The target is a bacterial GxxExxY protein, or possibly one domain of it: MSTGSLIHSEISKAIIGSAMTVLNTLKPGLSEKAYENALVIELRKRGHQVNQQKRHDVFYDGILIDTLIPDMIVDELVIADPKVKDDFTPTDQAQVIGYLAISGLKLALLLNFKHADLQWKRVVR

The starting binder is a 67-residue minibinder: DDEPLDRAEVDEYFRLLERFAAFVEREERRGNPEARAYLEILREFDTGTPTKRRLAELREAVRERVR

Predicted complex (target, then binder):
Amino acid sequence: MSTGSLIHSEISKAIIGSAMTVLNTLKPGLSEKAYENALVIELRKRGHQVNQQKRHDVFYDGILIDTLIPDMIVDELVIADPKVKDDFTPTDQAQVIGYLAISGLKLALLLNFKHADLQWKRVVR
Amino acid sequence: DDEPLDRAEVDEYFRLLERFAAFVEREERRGNPEARAYLEILREFDTGTPTKRRLAELREAVRERVR
Repeated sequence: MSTGSLIHSEISKAIIGSAMTVLNTLKPGLSEKAYENALVIELRKRGHQVNQQKRHDVFYDGILIDTLIPDMIVDELVIADPKVKDDFTPTDQAQVIGYLAISGLKLALLLNFKHADLQWKRVVR
Repeated sequence: DDEPLDRAEVDEYFRLLERFAAFVEREERRGNPEARAYLEILREFDTGTPTKRRLAELREAVRERVR
């Protein structure tokens, strides 16, 4: 039980590097979905498993009450959440925390493609 | 200052975080009462928005504490 371990650092570097390549290639100005799709393509080219738009149903007493759909899950370990906005918000962080709680995963990456250089943030549950 | 990291700087950032995390783990095993404070420093860097300024701060944090 190591409280000092850096969770999923290799996968994080791989996702961030792929996102930087996507942004450098496409430049700012496209839709969020365009960057999402390009990132999926780039990650798969580099040999990663990517589950795009996988549904996660939420039940209360056996009754379906919600469905959460993370943009992508990389190598079954890390959620990647592309954004195109001026800055990350508390709402962005809360959304991916919800995804982590339902999926049982521990790490999400927020990735902002709005600007010339990639902005990113690790969200750890 | 607050500029985003380039590719090489991202690699350095993760290397330094990994070194710092290993240091925290060692100090926890040794029973160092300061290990909790070191863990909080690690978490601050791990969950913040990385910039050139934060990288410089992380370099210094590692230099001061990690041998």

The site spans the target's N-terminal loop (Ser2 to Leu6), the helix face from Ser9 to Thr21, and a loop and strand from His115 to Val124. The binder presents two helices and their adjoining loops. Each design modifies the parent sequence, meaning the best one so far. All structures and binding outcomes here come from computational prediction rather than measurement.

The predicted effect of R43I on binding is detrimental. Arg43, in the binder's second helix, lightly touches target Thr3 and Ser5, and with isoleucine no reliable complex emerges. A short, branched hydrocarbon is probably a poor replacement for a long polar side chain beside this hydroxyl-rich loop.

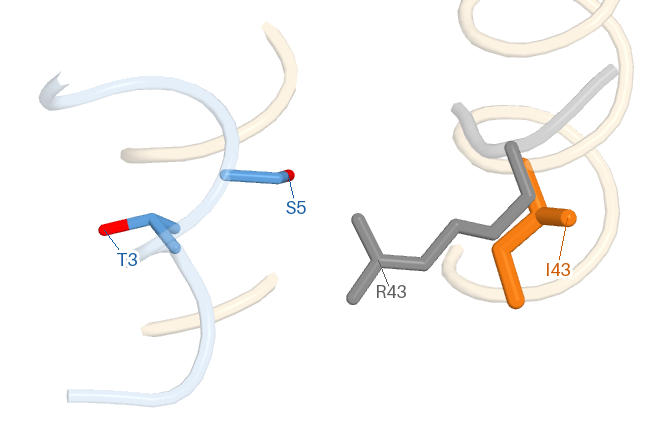
R43I beside target Thr3 and Ser5, with the old side chain gray, the new one orange and target residues blue. Only one of the repeated predictions is pictured each time, with dashes for its possible hydrogen bonds; the text goes by what most predictions agree on, which may be fewer bonds.

The binder with P50R is expected to bind much less avidly than the parent sequence. Pro50, in the loop after the second helix, rests against target Trp120, while the arginine design has no dependable placement. Proline offers the indole a compact nonpolar surface and restrains the backbone, and a flexible cation may do neither job here.

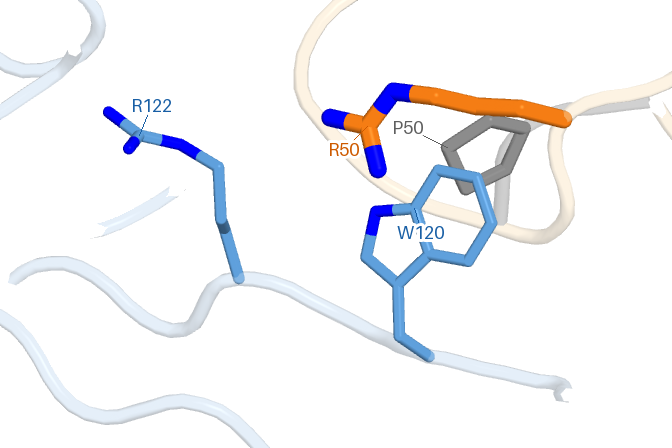
P50R with target Trp120 and Arg122.

There is reason to expect that E28D+L39I makes binding weaker. Neither glutamate nor aspartate at position 28, in the first helix, makes lasting contact with the target. In the second helix, Leu39 meets target Thr3, a contact that Ile39 loses. This design cannot separate the effects of the two substitutions.

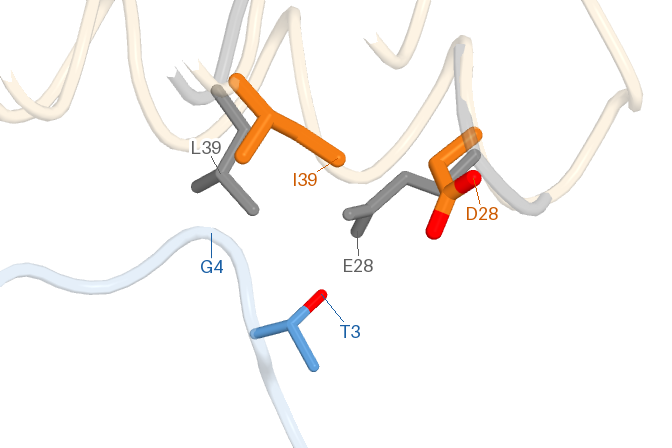
E28D+L39I with target Thr3 and Gly4.

Following V10T, the binder is predicted to bind far more tightly. Val10, in the first helix, lies against target Ile16, whereas Thr10 meets Met20 and Trp120. Binder Pro4 also gains target Gln119, and binder Thr47 gains target Val124, although the Phe14 contact with target Ser12 and the Glu18 hydrogen bond to target Ser9 disappear. Threonine is close to valine in size and shows no new hydrogen bond to the target, so the benefit may come from a slightly different seating of the binder. V10T is carried forward.

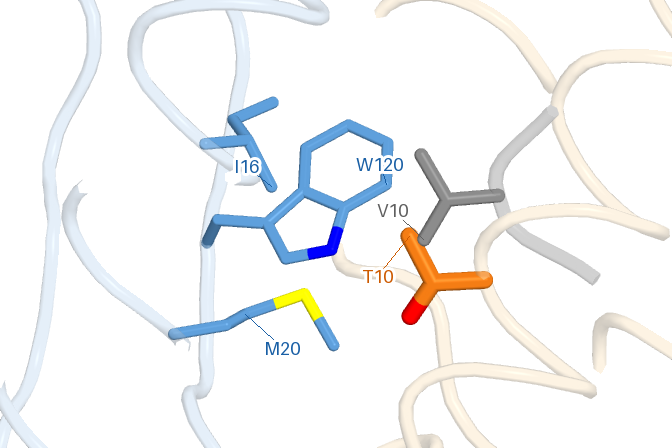
V10T with target Ile16, Met20 and Trp120.

For R7P, the computed call is worse. Arg7, at the start of the first helix, lies along target Met20 and hydrogen-bonds to Thr21. Proline keeps the Met20 contact but has no donor to offer Thr21, which plausibly accounts for the decline in this parent.

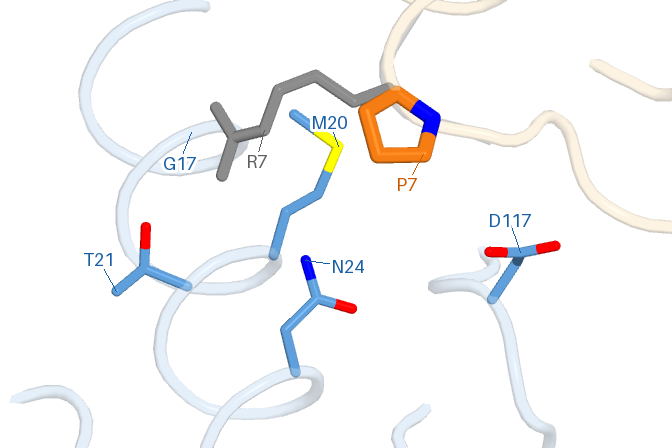
R7P with target Gly17, Met20 and Thr21.

The modelled effect of L42A is severely detrimental. Leu42, in the second helix, only grazes target Ser5, yet the alanine design yields no trustworthy complex. So faint a contact does not explain the loss. Leucine's bulk may instead support the binder's own helix packing.

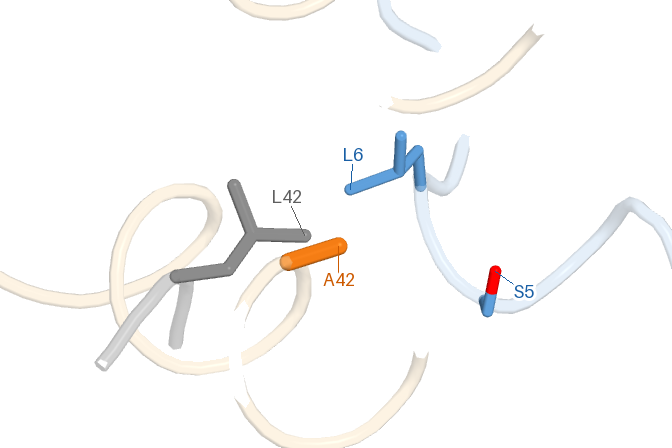
L42A with target Ser5 and Leu6.

The binder with D46E should, by prediction, bind much less avidly than its parent. Asp46, in the second helix, touches target Leu6 and forms a salt bridge with Arg122. Glutamate retains both, and binder Phe14 and Leu17 even gain contacts with target Ser12 and Leu6, respectively. However, the backbone hydrogen bond between binder Thr47 and target Lys121 is lost. The extra methylene may preserve the ion pair at the cost of displacing the neighboring backbone from the target strand.

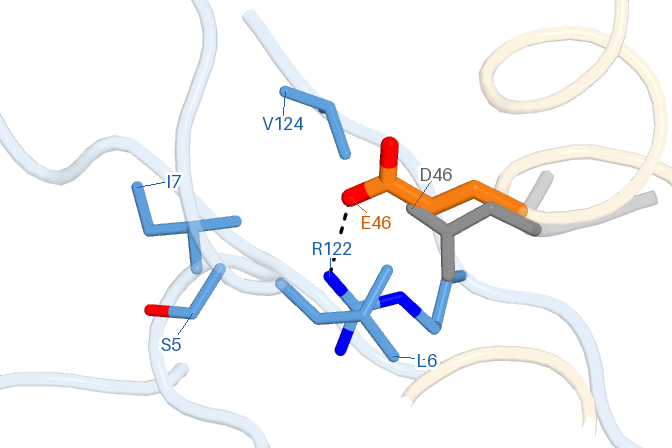
D46E with target Leu6, Arg122 and Val124.

L39I alone is expected to make binding neither stronger nor weaker. In the current parent, Leu39 just brushes target Ser5, and isoleucine brushes Thr3 instead. Either isomer seems adequate for so marginal a contact. This hints that E28D contributed to the earlier decline, but the parent has changed since then.

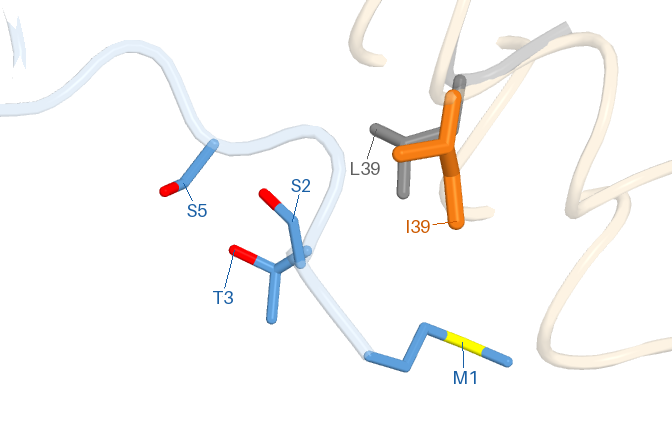
L39I with target Thr3 and Ser5.

With L42F+T49V, the binder is predicted to hold the target more tightly. Where leucine grazed target Ser5, Phe42 lies across Gly4, Ser5 and Leu6. In the binder's loop, Thr49 touched target Gln119, while Val49 meets Phe88 and Lys121. Replacing a hydroxyl with a methyl plausibly suits that aromatic ring and the lysine's hydrocarbon stem. Binder Phe14 and Leu17 gain contacts as Pro4, Ala21 and Asp46 lose some. Neither substitution can be credited alone, and both enter the parent sequence.

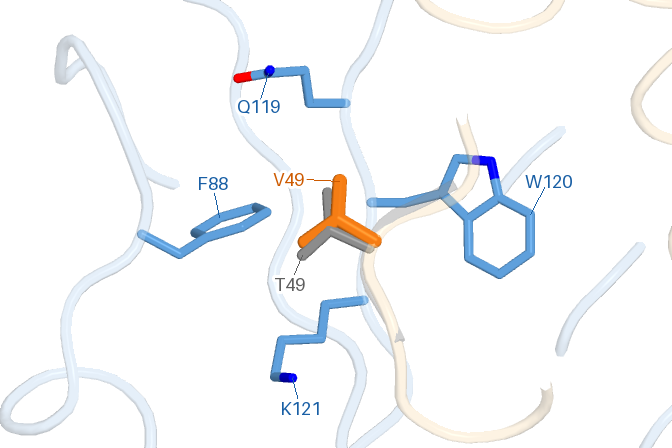
T49V with target Phe88, Gln119 and Lys121.

The computed verdict on R7I+P50D is far worse. In the parent, Arg7 hydrogen-bonds to target Thr21 and the Gly17 backbone and touches Met20, while Pro50 sits against target Trp120. The new design cannot be placed with confidence. Isoleucine lacks arginine's donors, and aspartate brings a charge toward the indole. The earlier P50R result casts suspicion on losing proline, without settling the matter.

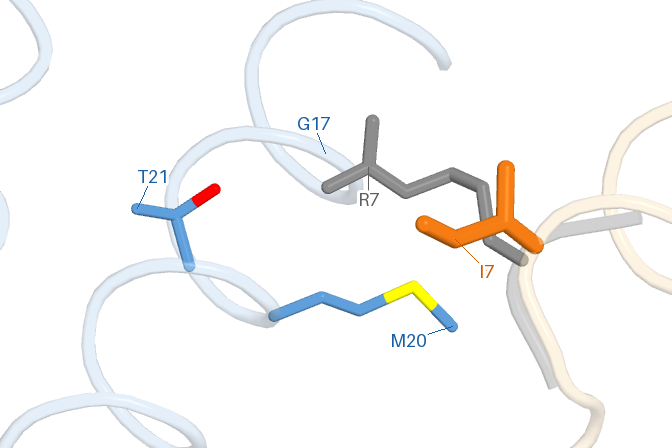
R7I, laid onto the earlier design's pose, with target Gly17, Met20 and Thr21.

The predicted effect of F14V+E25R is strongly unfavorable. Phe14, in the first helix, bridges the target's helix (Ser12, Lys13, Ile16) and strand (Trp120, Arg122). Valine reaches only Lys13 and Trp120. Farther along the same binder helix, Glu25 hydrogen-bonds to target Ser5, whereas Arg25 touches Gly4 and bonds to its backbone. Underfilling the space between helix and strand is the likelier cause, though the substitutions are not tested separately.

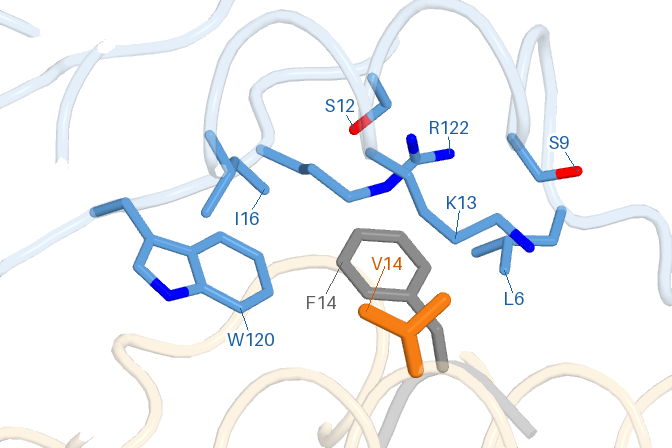
F14V with target Ser12, Lys13, Ile16, Trp120 and Arg122.

The binder with P4F is expected to bind more avidly than the parent sequence. Pro4, in the N-terminal loop, touches only target Asp117. Phenylalanine extends across His115, Asp117 and Gln119, and this broader cover apparently outweighs a lost hydrogen bond from binder Glu18 to target Ser9. Even polar side chains offer flat faces and methylene groups on which a ring can rest. P4F is retained.

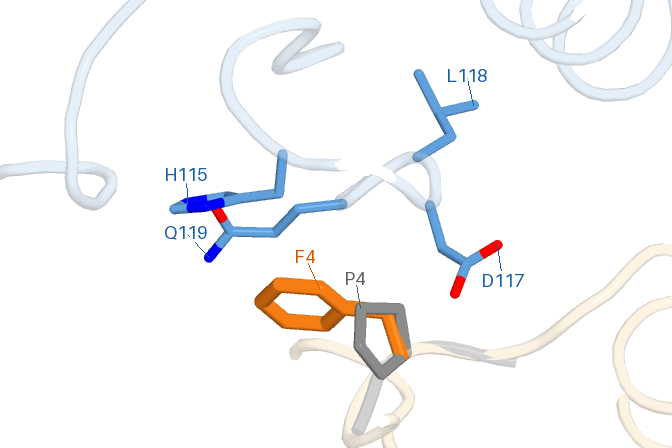
P4F with target His115, Asp117 and Gln119.

The prediction gives reason to think that E18G leaves binding about the same. Glu18, in the first helix, forms a salt bridge with target Lys13 but also lies near the like-charged Glu10. Glycine gives up both and makes only faint contact with target Leu6, while nearby contacts shift. Attraction and repulsion may roughly cancel here. The parent keeps glutamate.

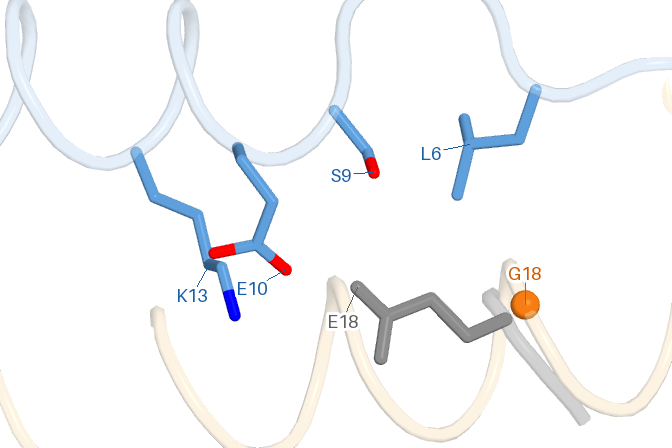
E18G with target Leu6, Glu10 and Lys13.

Following F14Y+E18R, the binder is predicted to bind far less tightly. The parent's Phe14 is enclosed by the target's helix and strand, and its Glu18 pairs with target Lys13, but the new design has no credible bound arrangement. Tyrosine may force a hydroxyl into a snug space, and arginine may be repelled by Lys13. Either or both could be responsible.

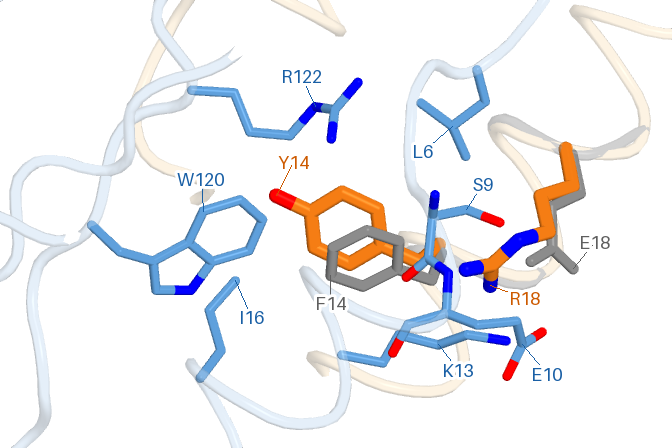
F14Y+E18R, laid onto the earlier design's pose, with target Glu10, Lys13, Ile16 and Trp120.

For D6N+F42L, the modelled call is no real difference. In the N-terminal loop, Asp6 skims target Met20, and asparagine skims Asp117 as well. Leu42 touches target Ser5 and Leu6 more lightly than phenylalanine does, while binder Ala21 and Asp46 regain contact with Leu6 and a few other contacts lapse. Leucine thus seems sufficient at position 42, which points toward Val49 as the source of the earlier gain, although D6N could be masking a loss. The parent is unchanged.

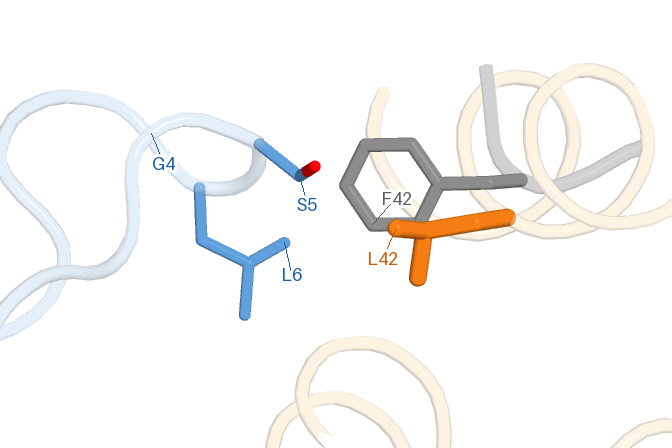
F42L with target Gly4, Ser5 and Leu6.

The predicted effect of R7P on the current parent is neutral. Arg7 now hydrogen-bonds to the target's Gly17 backbone, without the Thr21 bond, and touches Met20 while lying near the positive Arg46. Proline keeps only the Met20 contact. The same substitution was unfavorable earlier, perhaps because arginine then had Thr21 as a partner, or because the interface had less support elsewhere.

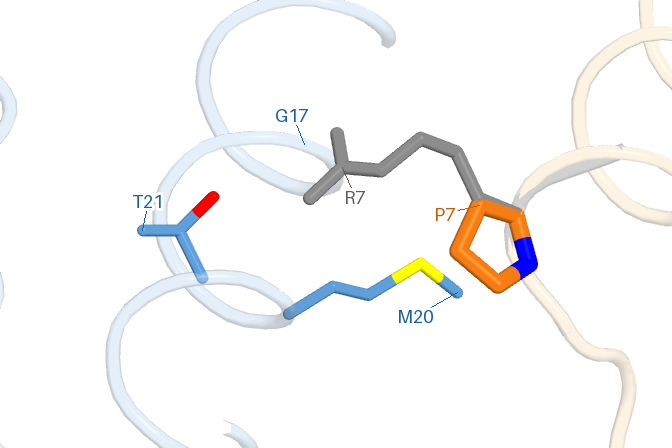
R7P with target Gly17, Met20 and Thr21.

The binder with F4H is computed to bind less avidly than its parent. Histidine keeps phenylalanine's contacts with target Asp117 and Gln119 but loses His115. Binder Glu18 recovers its hydrogen bond to target Ser9, while binder Val24 loses target Gly4. The smaller, more polar ring appears to cover this patch less well, consistent with the advantage of phenylalanine over proline.

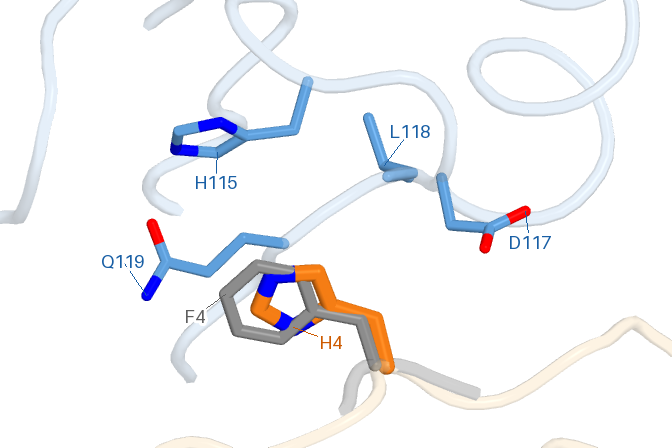
F4H with target His115, Asp117 and Gln119.

R7S is expected to make binding neither stronger nor weaker. Serine gives up the hydrogen bond to target Gly17 and scarcely reaches Met20, but it also removes a positive charge near target Arg46. As with proline in this parent, the losses and the relief may offset each other. Arginine stays.

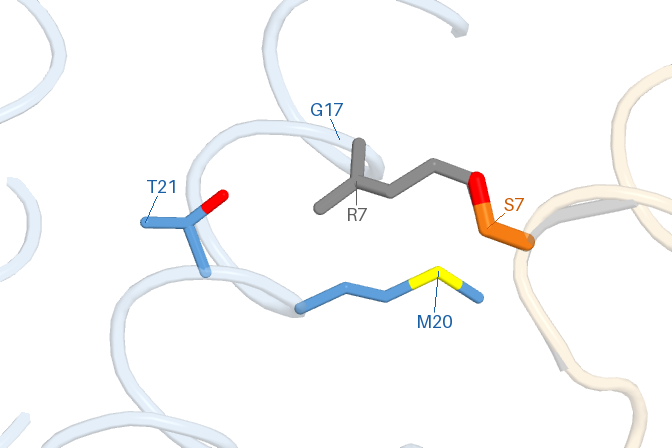
R7S with target Gly17, Met20 and Thr21.

The best design overall carries P4F+V10T+L42F+T49V. It is predicted to bind far better than the starting binder, with a confidently modelled interface: DDEFLDRAETDEYFRLLERFAAFVEREERRGNPEARAYLEIFREFDTGVPTKRRLAELREAVRERVR

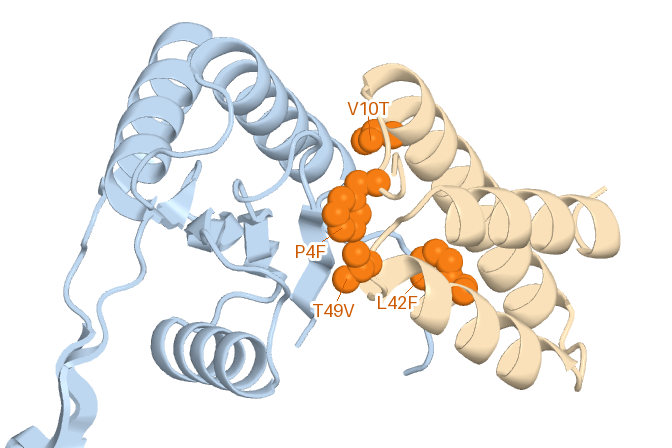
The final complex, with the target pale blue, the binder pale orange and the side chains that differ from the start as orange spheres.

The predictions favor a binder that gathers close-fitting side chains around target Trp120: threonine at position 10, which also reaches Met20, phenylalanine at 14 between the target's helix and strand, and proline at 50. Along that strand they favor the short acid Asp46, paired with target Arg122 and leaving the Thr47 backbone bonded to target Lys121. At its margins, they favor a large nonpolar ring at position 4 over target His115, Asp117 and Gln119 and, less certainly, valine at 49 against target Phe88. Facing the target's N-terminal loop, position 42 calls for a bulky hydrophobe, leucine or phenylalanine, and 43 for arginine, which in the final model hydrogen-bonds to the backbone of Thr3 and Ser5.

The predictions argue against a charge at 50, a longer acid at 46, alanine at 42, isoleucine at 43 and histidine at 4. Replacing Phe14 also looks risky, although it is tested only alongside other substitutions. There is more freedom at 39, which accepts isoleucine, at 18, which accepts glycine, and at 7, which accepts proline or serine once the other substitutions are in place.